Student: The target is an ArsR family transcriptional regulator from Alphaproteobacteria: MSFEDFLAADARLTILKELARQSDGRLNETLLTTVLDTFGYKRSREWVRTQLRKLEELGAVTLMQAGTVLIASITRAGMDHVERRSLLEGVAKPSPEA

The starting binder is a nanobody: QVQLQESGGGLVQPGGSLRLSCAASGFTFGLGVMSWVRQAPGEGREWVSDIGSWGTLTFYADSVKGRFTIARDNVKNTLYLLMDSLKSDDTAVYYCARRDLPSSSPYDGFAHWGQGTQVTVSS

Co-folded model of the target and the binder:
């Protein structure tokens, strides 16, 4: 696993866990970029969009365009990953305690 | 401000084991990716290992892979480095650090350094 793959897999789990914390399971990319920044992911919005598109490819989120901003919504498959029911490749595994 | 304090260093014989701890405080949301970095006398800092925000992804320098294990406890906000099969080349001050700067490389991007804990491997 490369360093970039390590960071991306960790960030993808962080995105899913933050979406799962929302009552409606969704956040826009501006808020997700801010969340990742507070975890130390000092990355561009374009890098965040790359992670969101990968999560959509895996079936873990759906993406909707709202003007110039993406809105991500967690799916059942994304929730299954967070809850350790079925794990997705390219996303960090959740801790049993987290 | 994030504050990091290492402990658990000491003198061991080659082939011995140590467990380092790093207590974290002062963060507002989450610690993110955490790292161990070491510095031998007269040398620059050398990255040792990373652990992902959630404790399940790890990444190691080739020089320590298979001998060292990084772990974290996010309830206690504590980072660990389990060092087995220690060699004289492992003698260094060990720092925990947070990956809180832009980087595409494992060798930089660290911020919020601790004070360090000395590990000495000597027969």
């Amino acid at each position: 696993m490369s360093f970039e793959d390590f960071l991306a897999a960790d960030a993808r789990l962080t995105i899913l866990k933050e979406l799962a914390r929302q009552s409606d399971g969704r956040l826009n990319e501006t808020l997700l970029t801010t969340v990742l920044d507070t975890f130390g992911y000092k990355r561009s919005r374009e890098w965040v969009r790359t992670q969101l598109r990968k999560l959509e490819e895996l079936g873990a989120v759906t993406l909707m365009q709202a003007g110039t901003v993406l809105i991500a919504s967690i799916t059942r498959a994304g929730m299954d990953h967070v809850e350790r029911r079925s794990l997705l490749e390219g996303v960090a595994k959740p801790s049993p305690e987290a | 401000q994030v504050q990091l304090q290492e402990s658990g260093g000491g003198l061991v014989q080659p082939g011995g084991s140590l467990r380092l701890s790093c207590a974290a405080s002062g963060f507002t949301f989450g610690l993110g990716v955490m790292s161990w970095v070491r510095q031998a006398p007269g040398e620059g800092r050398e990255w040792v290992s990373d652990i992902g925000s959630w404790g399940t992804l790890t990444f190691y320098a080739d020089s320590v892979k298979g001998r060292f294990t990084i772990a974290r406890d996010n309830v206690k906000n504590t980072l660990y480095l389990l060092m087995d099969s220690l060699k004289s080349d492992d003698t260094a001050v060990y720092y925990c650090a947070r990956r809180d700067l832009p980087s595409s490389s494992p060798y930089d991007g660290f911020a919020h350094w601790g004070q360090g804990t000395q590990v000495t491997v000597s027969s």

How does it sit on the target?

Tutor: Every structure and outcome here is computed rather than measured. Numbering runs sequentially along each chain, without an antibody scheme. CDR2 lies against a helical surface: binder S53 hydrogen-bonds to target D10, W54 rests on target L13, T14, K17 and F39, and binder L57 and F59 cover target F6. In CDR1, F29 meets target V35, T38 and F39. CDR3 reaches target F3, T38, K42 and R43.

Student: Does P102G in the binder increase binding, decrease it or leave it unchanged?

Tutor: Predicted binding is about unchanged. This CDR3 proline only grazes target K42, and glycine brushes G40, K42 and R43. Binder F59 loses its packing against target F6, at no evident cost. The starting sequence remains our working design.

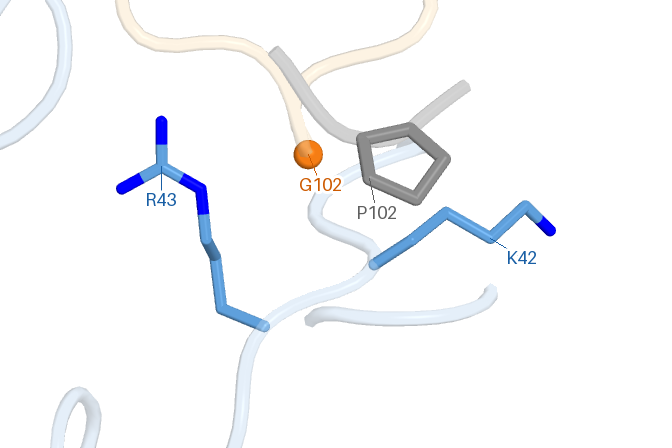
P102G, with the old side chain in gray, the new residue in orange, and target K42 and R43 in blue. Throughout, dashed lines are the polar contacts of just the one model drawn; the text counts only contacts that most of the models share.

Student: Will the target be bound less tightly after W54Q?

Tutor: Yes, less tightly, by prediction. Glutamine keeps target L13 and K17 and reaches P94 and S95, but gives up tryptophan's packing on T14 and F39 and its hydrogen bond to T14. A new bond to the target's S95 backbone apparently cannot replace the broad ring.

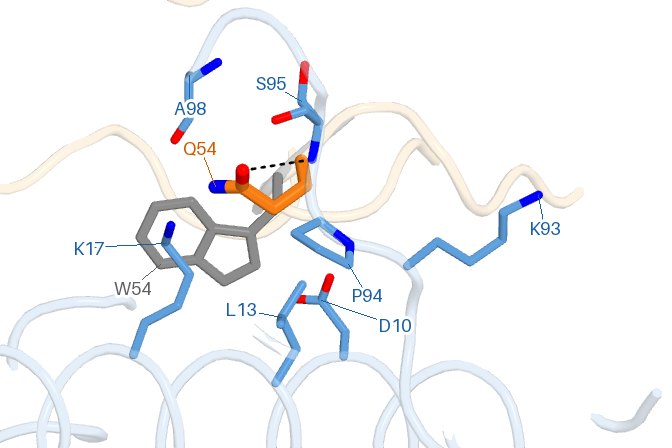
W54Q, with target D10, L13, K17, P94 and S95 among the residues drawn.

Student: Is the W54R variant a stronger binder than the working design?

Tutor: No, it is predicted to be far weaker. No reliable pose emerges, so there are no new contacts to read. Plausibly, a flexible, charged chain is a poor substitute for a ring lying on target L13 and F39.

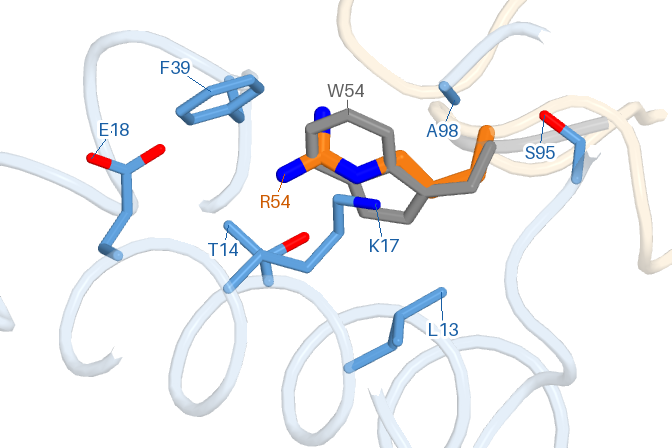
W54R among target residues including L13, T14, K17 and F39.

Student: Give me a call on R99Q: keep, cut or indifferent?

Tutor: Cut; modelled binding worsens sharply. In CDR3, R99 lies against target F3, and arginine's long chain and flat tip suit an aromatic ring. The shorter glutamine may lose that support, though this variant cannot be placed with confidence.

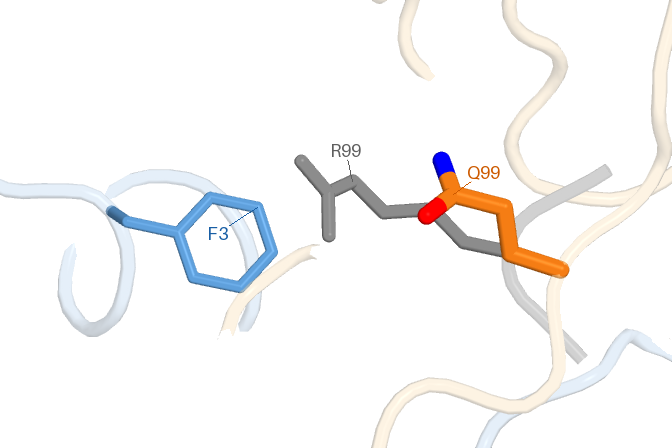
R99Q beside target F3.

Student: Could S53M boost affinity for the target?

Tutor: No, it is expected to reduce binding. Methionine retains the backbone hydrogen bond to target D10 and the packing on F39, but loses serine's side-chain bond to D10. The missing hydroxyl, a good partner for a carboxylate, is the likely reason.

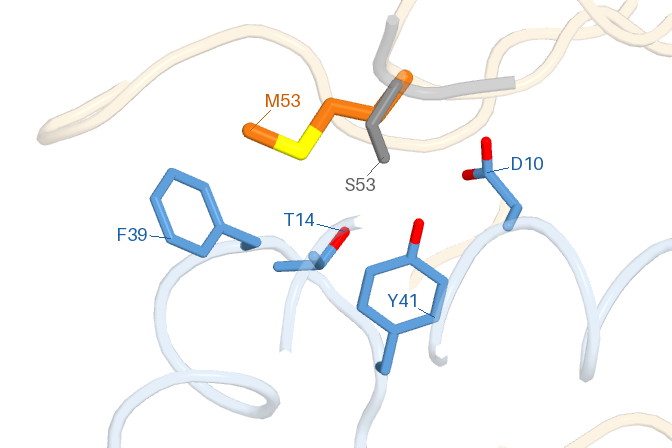
S53M with target D10, T14, F39 and Y41.

Student: How would you classify the effect of G52A on binding?

Tutor: Greatly decreased, in the prediction. This CDR2 glycine lightly touches target F6 and D10, and the alanine variant finds no convincing pose. There may be no room for a methyl group, or the loop may need a backbone shape that favors glycine.

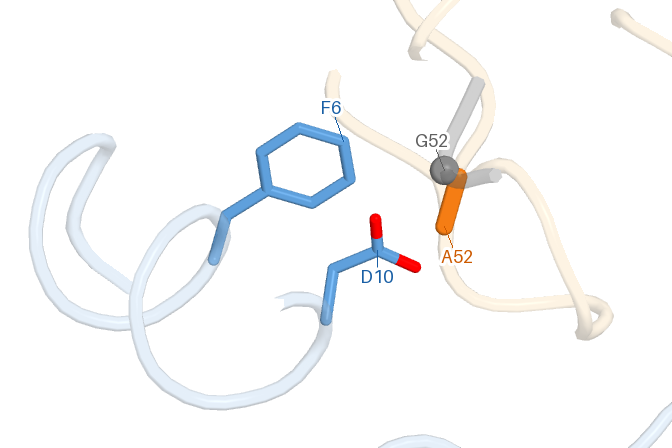
G52A near target F6 and D10.

Student: Will L57Y loosen the hold on the target?

Tutor: Yes, the modelled hold is far looser. Leucine fits against target F6, A9, D10 and A92. Tyrosine gains M1 but leaves D10, while binder T56 picks up target S95. Perhaps the rigid ring fits this spot poorly, though the contact changes seem small for such a drop.

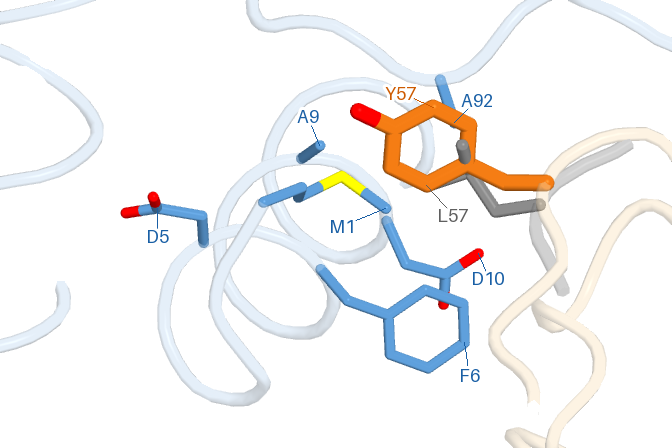
L57Y with target M1, D5, F6, A9, D10 and A92.

Student: Does G52I make a stronger binder than the working design?

Tutor: No, a much weaker one is predicted. Where glycine sits close to target F6 and D10, isoleucine, like alanine, yields no trustworthy pose. That strengthens the inference that this position has little tolerance for a side chain.

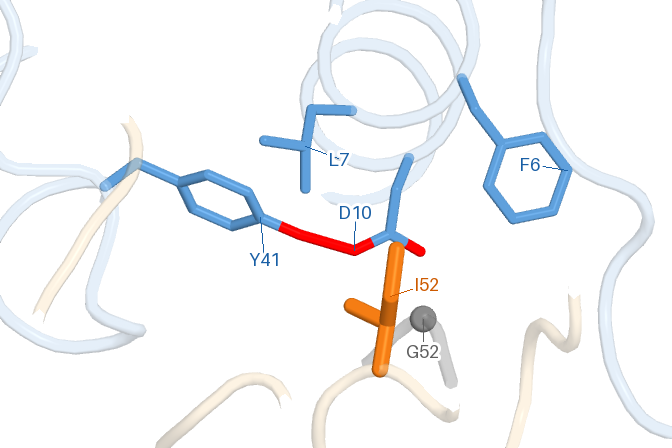
G52I with target F6, L7, D10 and Y41.

Student: What is your call on S53T?

Tutor: Keep; predicted binding improves, and T53 enters the working design. Threonine preserves serine's backbone and side-chain hydrogen bonds to target D10, along with the packing on F39. The partners are the same, so I can only suggest that the extra methyl fills space or steadies the hydroxyl.

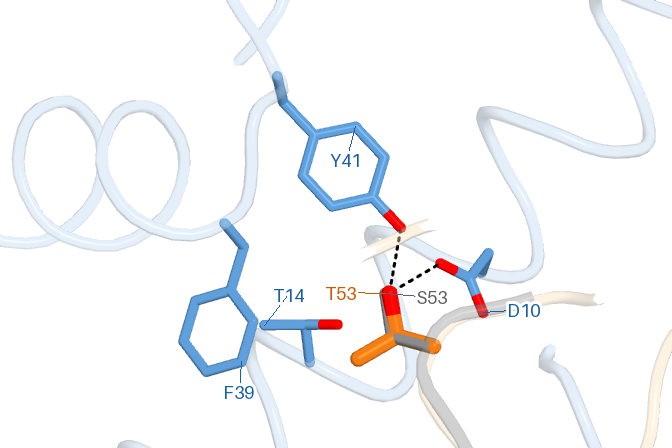
S53T with target D10, T14, F39 and Y41.

Student: Could L101K strengthen binding?

Tutor: Yes, it is expected to, and K101 is carried forward. Both leucine and lysine only skim target G40 and K42. Nearby, however, binder R98 gains a hydrogen bond to the backbone of target F39, and binder D100 settles against target G40. The benefit may be indirect, with a water-friendly lysine letting CDR3 seat better.

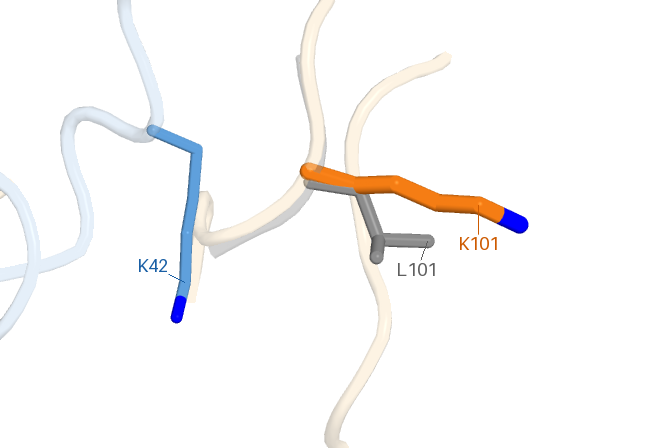
L101K beside target K42.

Student: Is binding increased, decreased or unchanged with F59L?

Tutor: Increased, as computed, so L59 joins the working design. Leucine keeps phenylalanine's contacts with target F3 and F6 and adds M1, which binder L57 now reaches too. A smaller hydrophobic side chain may let the target's N-terminus tuck closer.

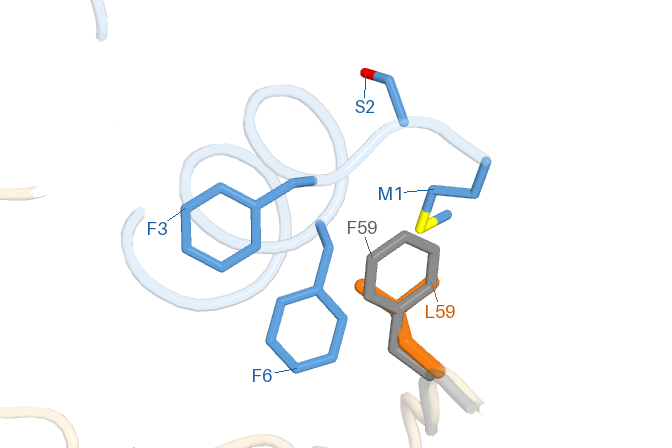
F59L with target M1, S2, F3 and F6.

Student: Will the target be held less tightly after G30I?

Tutor: No, about equally tightly in the model, so the substitution is not adopted. This CDR1 glycine grazes target T38 and F39. Isoleucine packs properly against F39, but binder F29 loses that same contact, so the gain and loss may cancel.

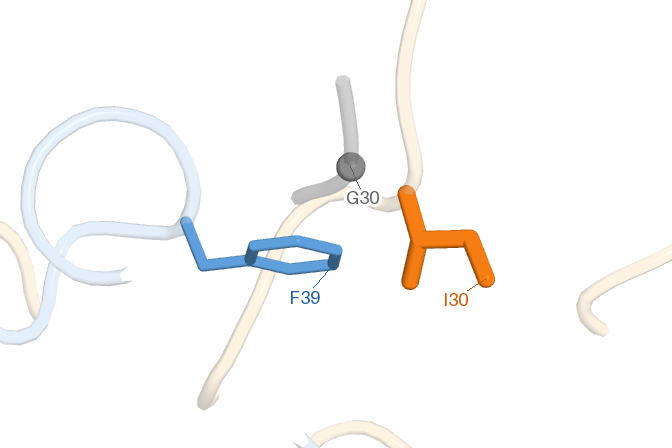
G30I beside target F39.

Student: Is the T28Y variant stronger than the working design?

Tutor: No, it is predicted to be equivalent, and T28 stays. Threonine and tyrosine both make only glancing contact with target T38. At this edge of the interface, the larger ring seems to find nothing more to hold.

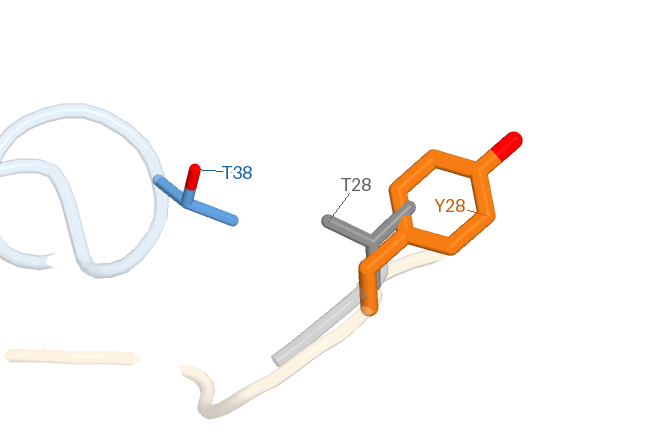
T28Y beside target T38.

Student: Keep, cut or indifferent on I51W?

Tutor: Cut; computed binding worsens. Neither side chain does more than brush target F6. Elsewhere, binder F29 comes off target F39 and binder D100 off target G40, which suggests that the added bulk disturbs how the loops sit.

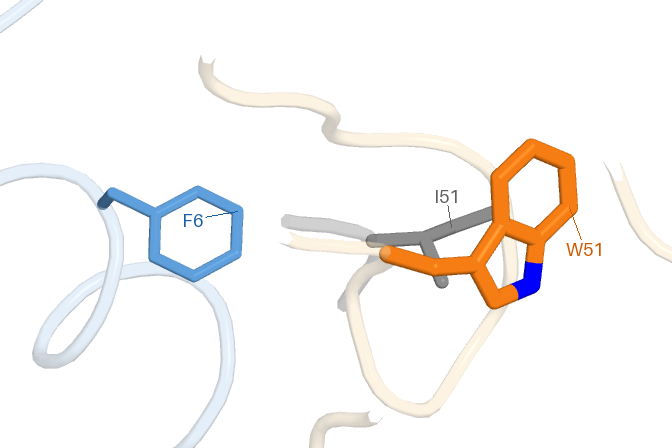
I51W near target F6.

Student: Could W54R boost binding in the present working design?

Tutor: No, predicted binding again falls steeply. This trial does give a pose: arginine meets target L13, K17 and A98, loses T14 and F39, and puts its positive charge close to that of K17. Binder F29 and R98 also lose their grip on target F39, and binder D100 on target G40. Repulsion on top of lost packing could explain why arginine fares worse than glutamine.

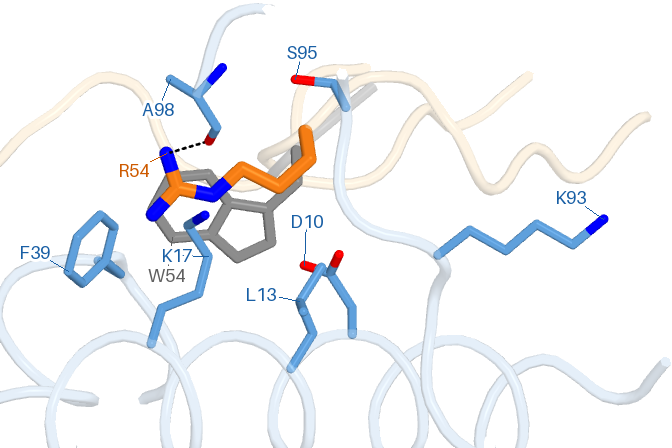
W54R among target residues including L13, K17, F39 and A98.

Student: How would you classify L59M?

Tutor: Modelled binding is essentially unchanged, and L59 remains. Methionine still covers target F3 and F6 but trades M1 for S2, and binder L57 also loses target M1. So touching M1 may matter less than having a nonaromatic hydrophobic side chain here.

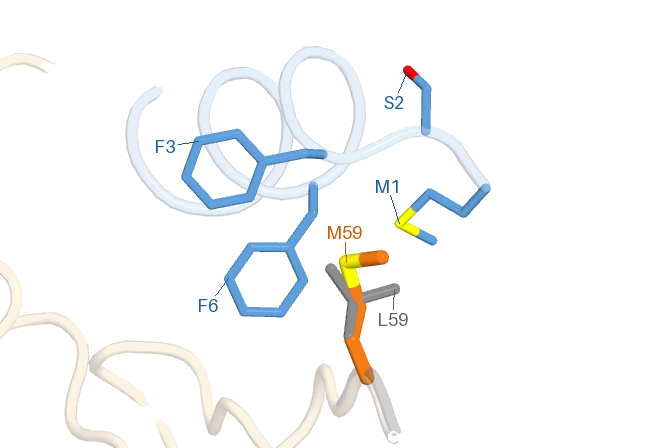
L59M with target M1, S2, F3 and F6.

Student: Will binding be looser after S105P?

Tutor: Yes, looser, by prediction. Serine just reaches target F3, whereas proline makes no lasting contact. Binder R98 loses its hydrogen bond to target F39, S103 its bond to target R43, and D100 its packing on target G40. Proline's restricted backbone probably reshapes CDR3.

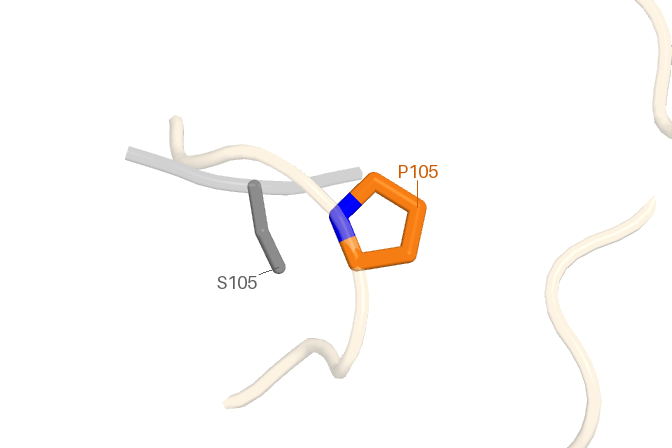
S105P, with the old binder laid onto the new pose and no target residue close enough to draw.

Student: Is L31Y a stronger binder than the working design?

Tutor: No, it is computed to be weaker. Tyrosine presses on target F39, which leucine hardly touches. But binder F29 loses target T38 and F39, and binder D100 loses target G40. The new ring appears to displace more useful packing than it adds.

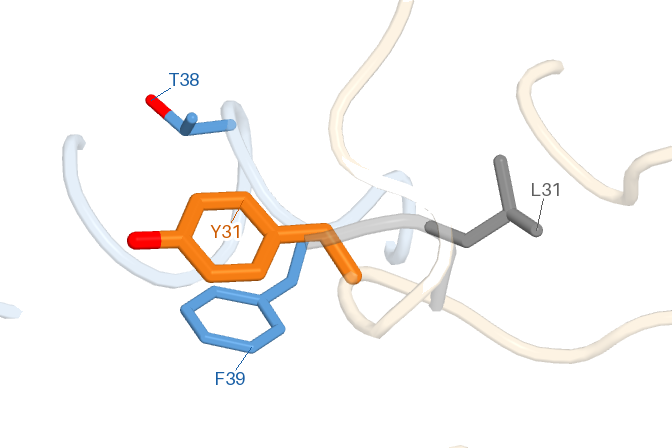
L31Y with target T38 and F39.

Student: Which design comes out best overall?

Tutor: The one carrying S53T/F59L/L101K: QVQLQESGGGLVQPGGSLRLSCAASGFTFGLGVMSWVRQAPGEGREWVSDIGTWGTLTLYADSVKGRFTIARDNVKNTLYLLMDSLKSDDTAVYYCARRDKPSSSPYDGFAHWGQGTQVTVSS

It is predicted to bind far better than the start, with a confidently modelled interface. In this complex, binder T53 also hydrogen-bonds to target Y41. Binder P102 rests on target K42, while binder D100 lies against target G40 instead of forming its original salt bridge with K42.

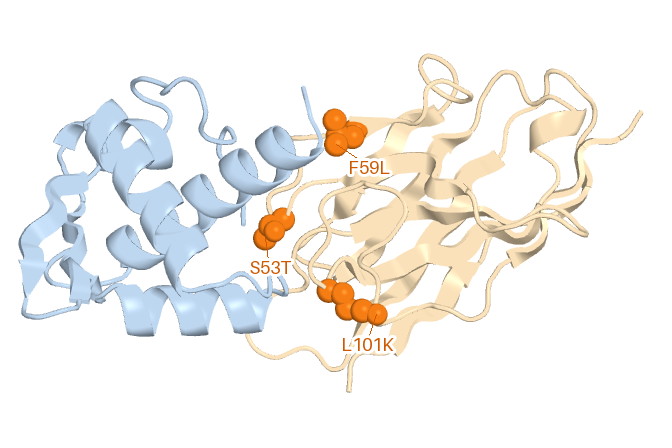
The whole final complex, with the target pale blue, the binder pale orange and the S53T/F59L/L101K side chains as orange spheres.

Student: So what does this target want from a binder?

Tutor: The predictions favor a closely fitted CDR2: glycine at 52, a small hydroxyl side chain at 53 for target D10, preferably threonine, and tryptophan at 54 across target L13, T14, K17 and F39. Around target F6 and F3, they favor leucine at binder position 57 and leucine or methionine at 59. In CDR3, they favor R99 against target F3, lysine at 101, and a loop shape that lets R98 and S103 keep their hydrogen bonds.

They argue against a side chain at 52, a positive charge at 54 beside target K17, proline at 105, and bulky rings at binder positions 31, 51 and 57. Extra packing on target F39 brings no predicted gain when it comes at the expense of binder F29, so weigh each new contact against what its neighbors lose.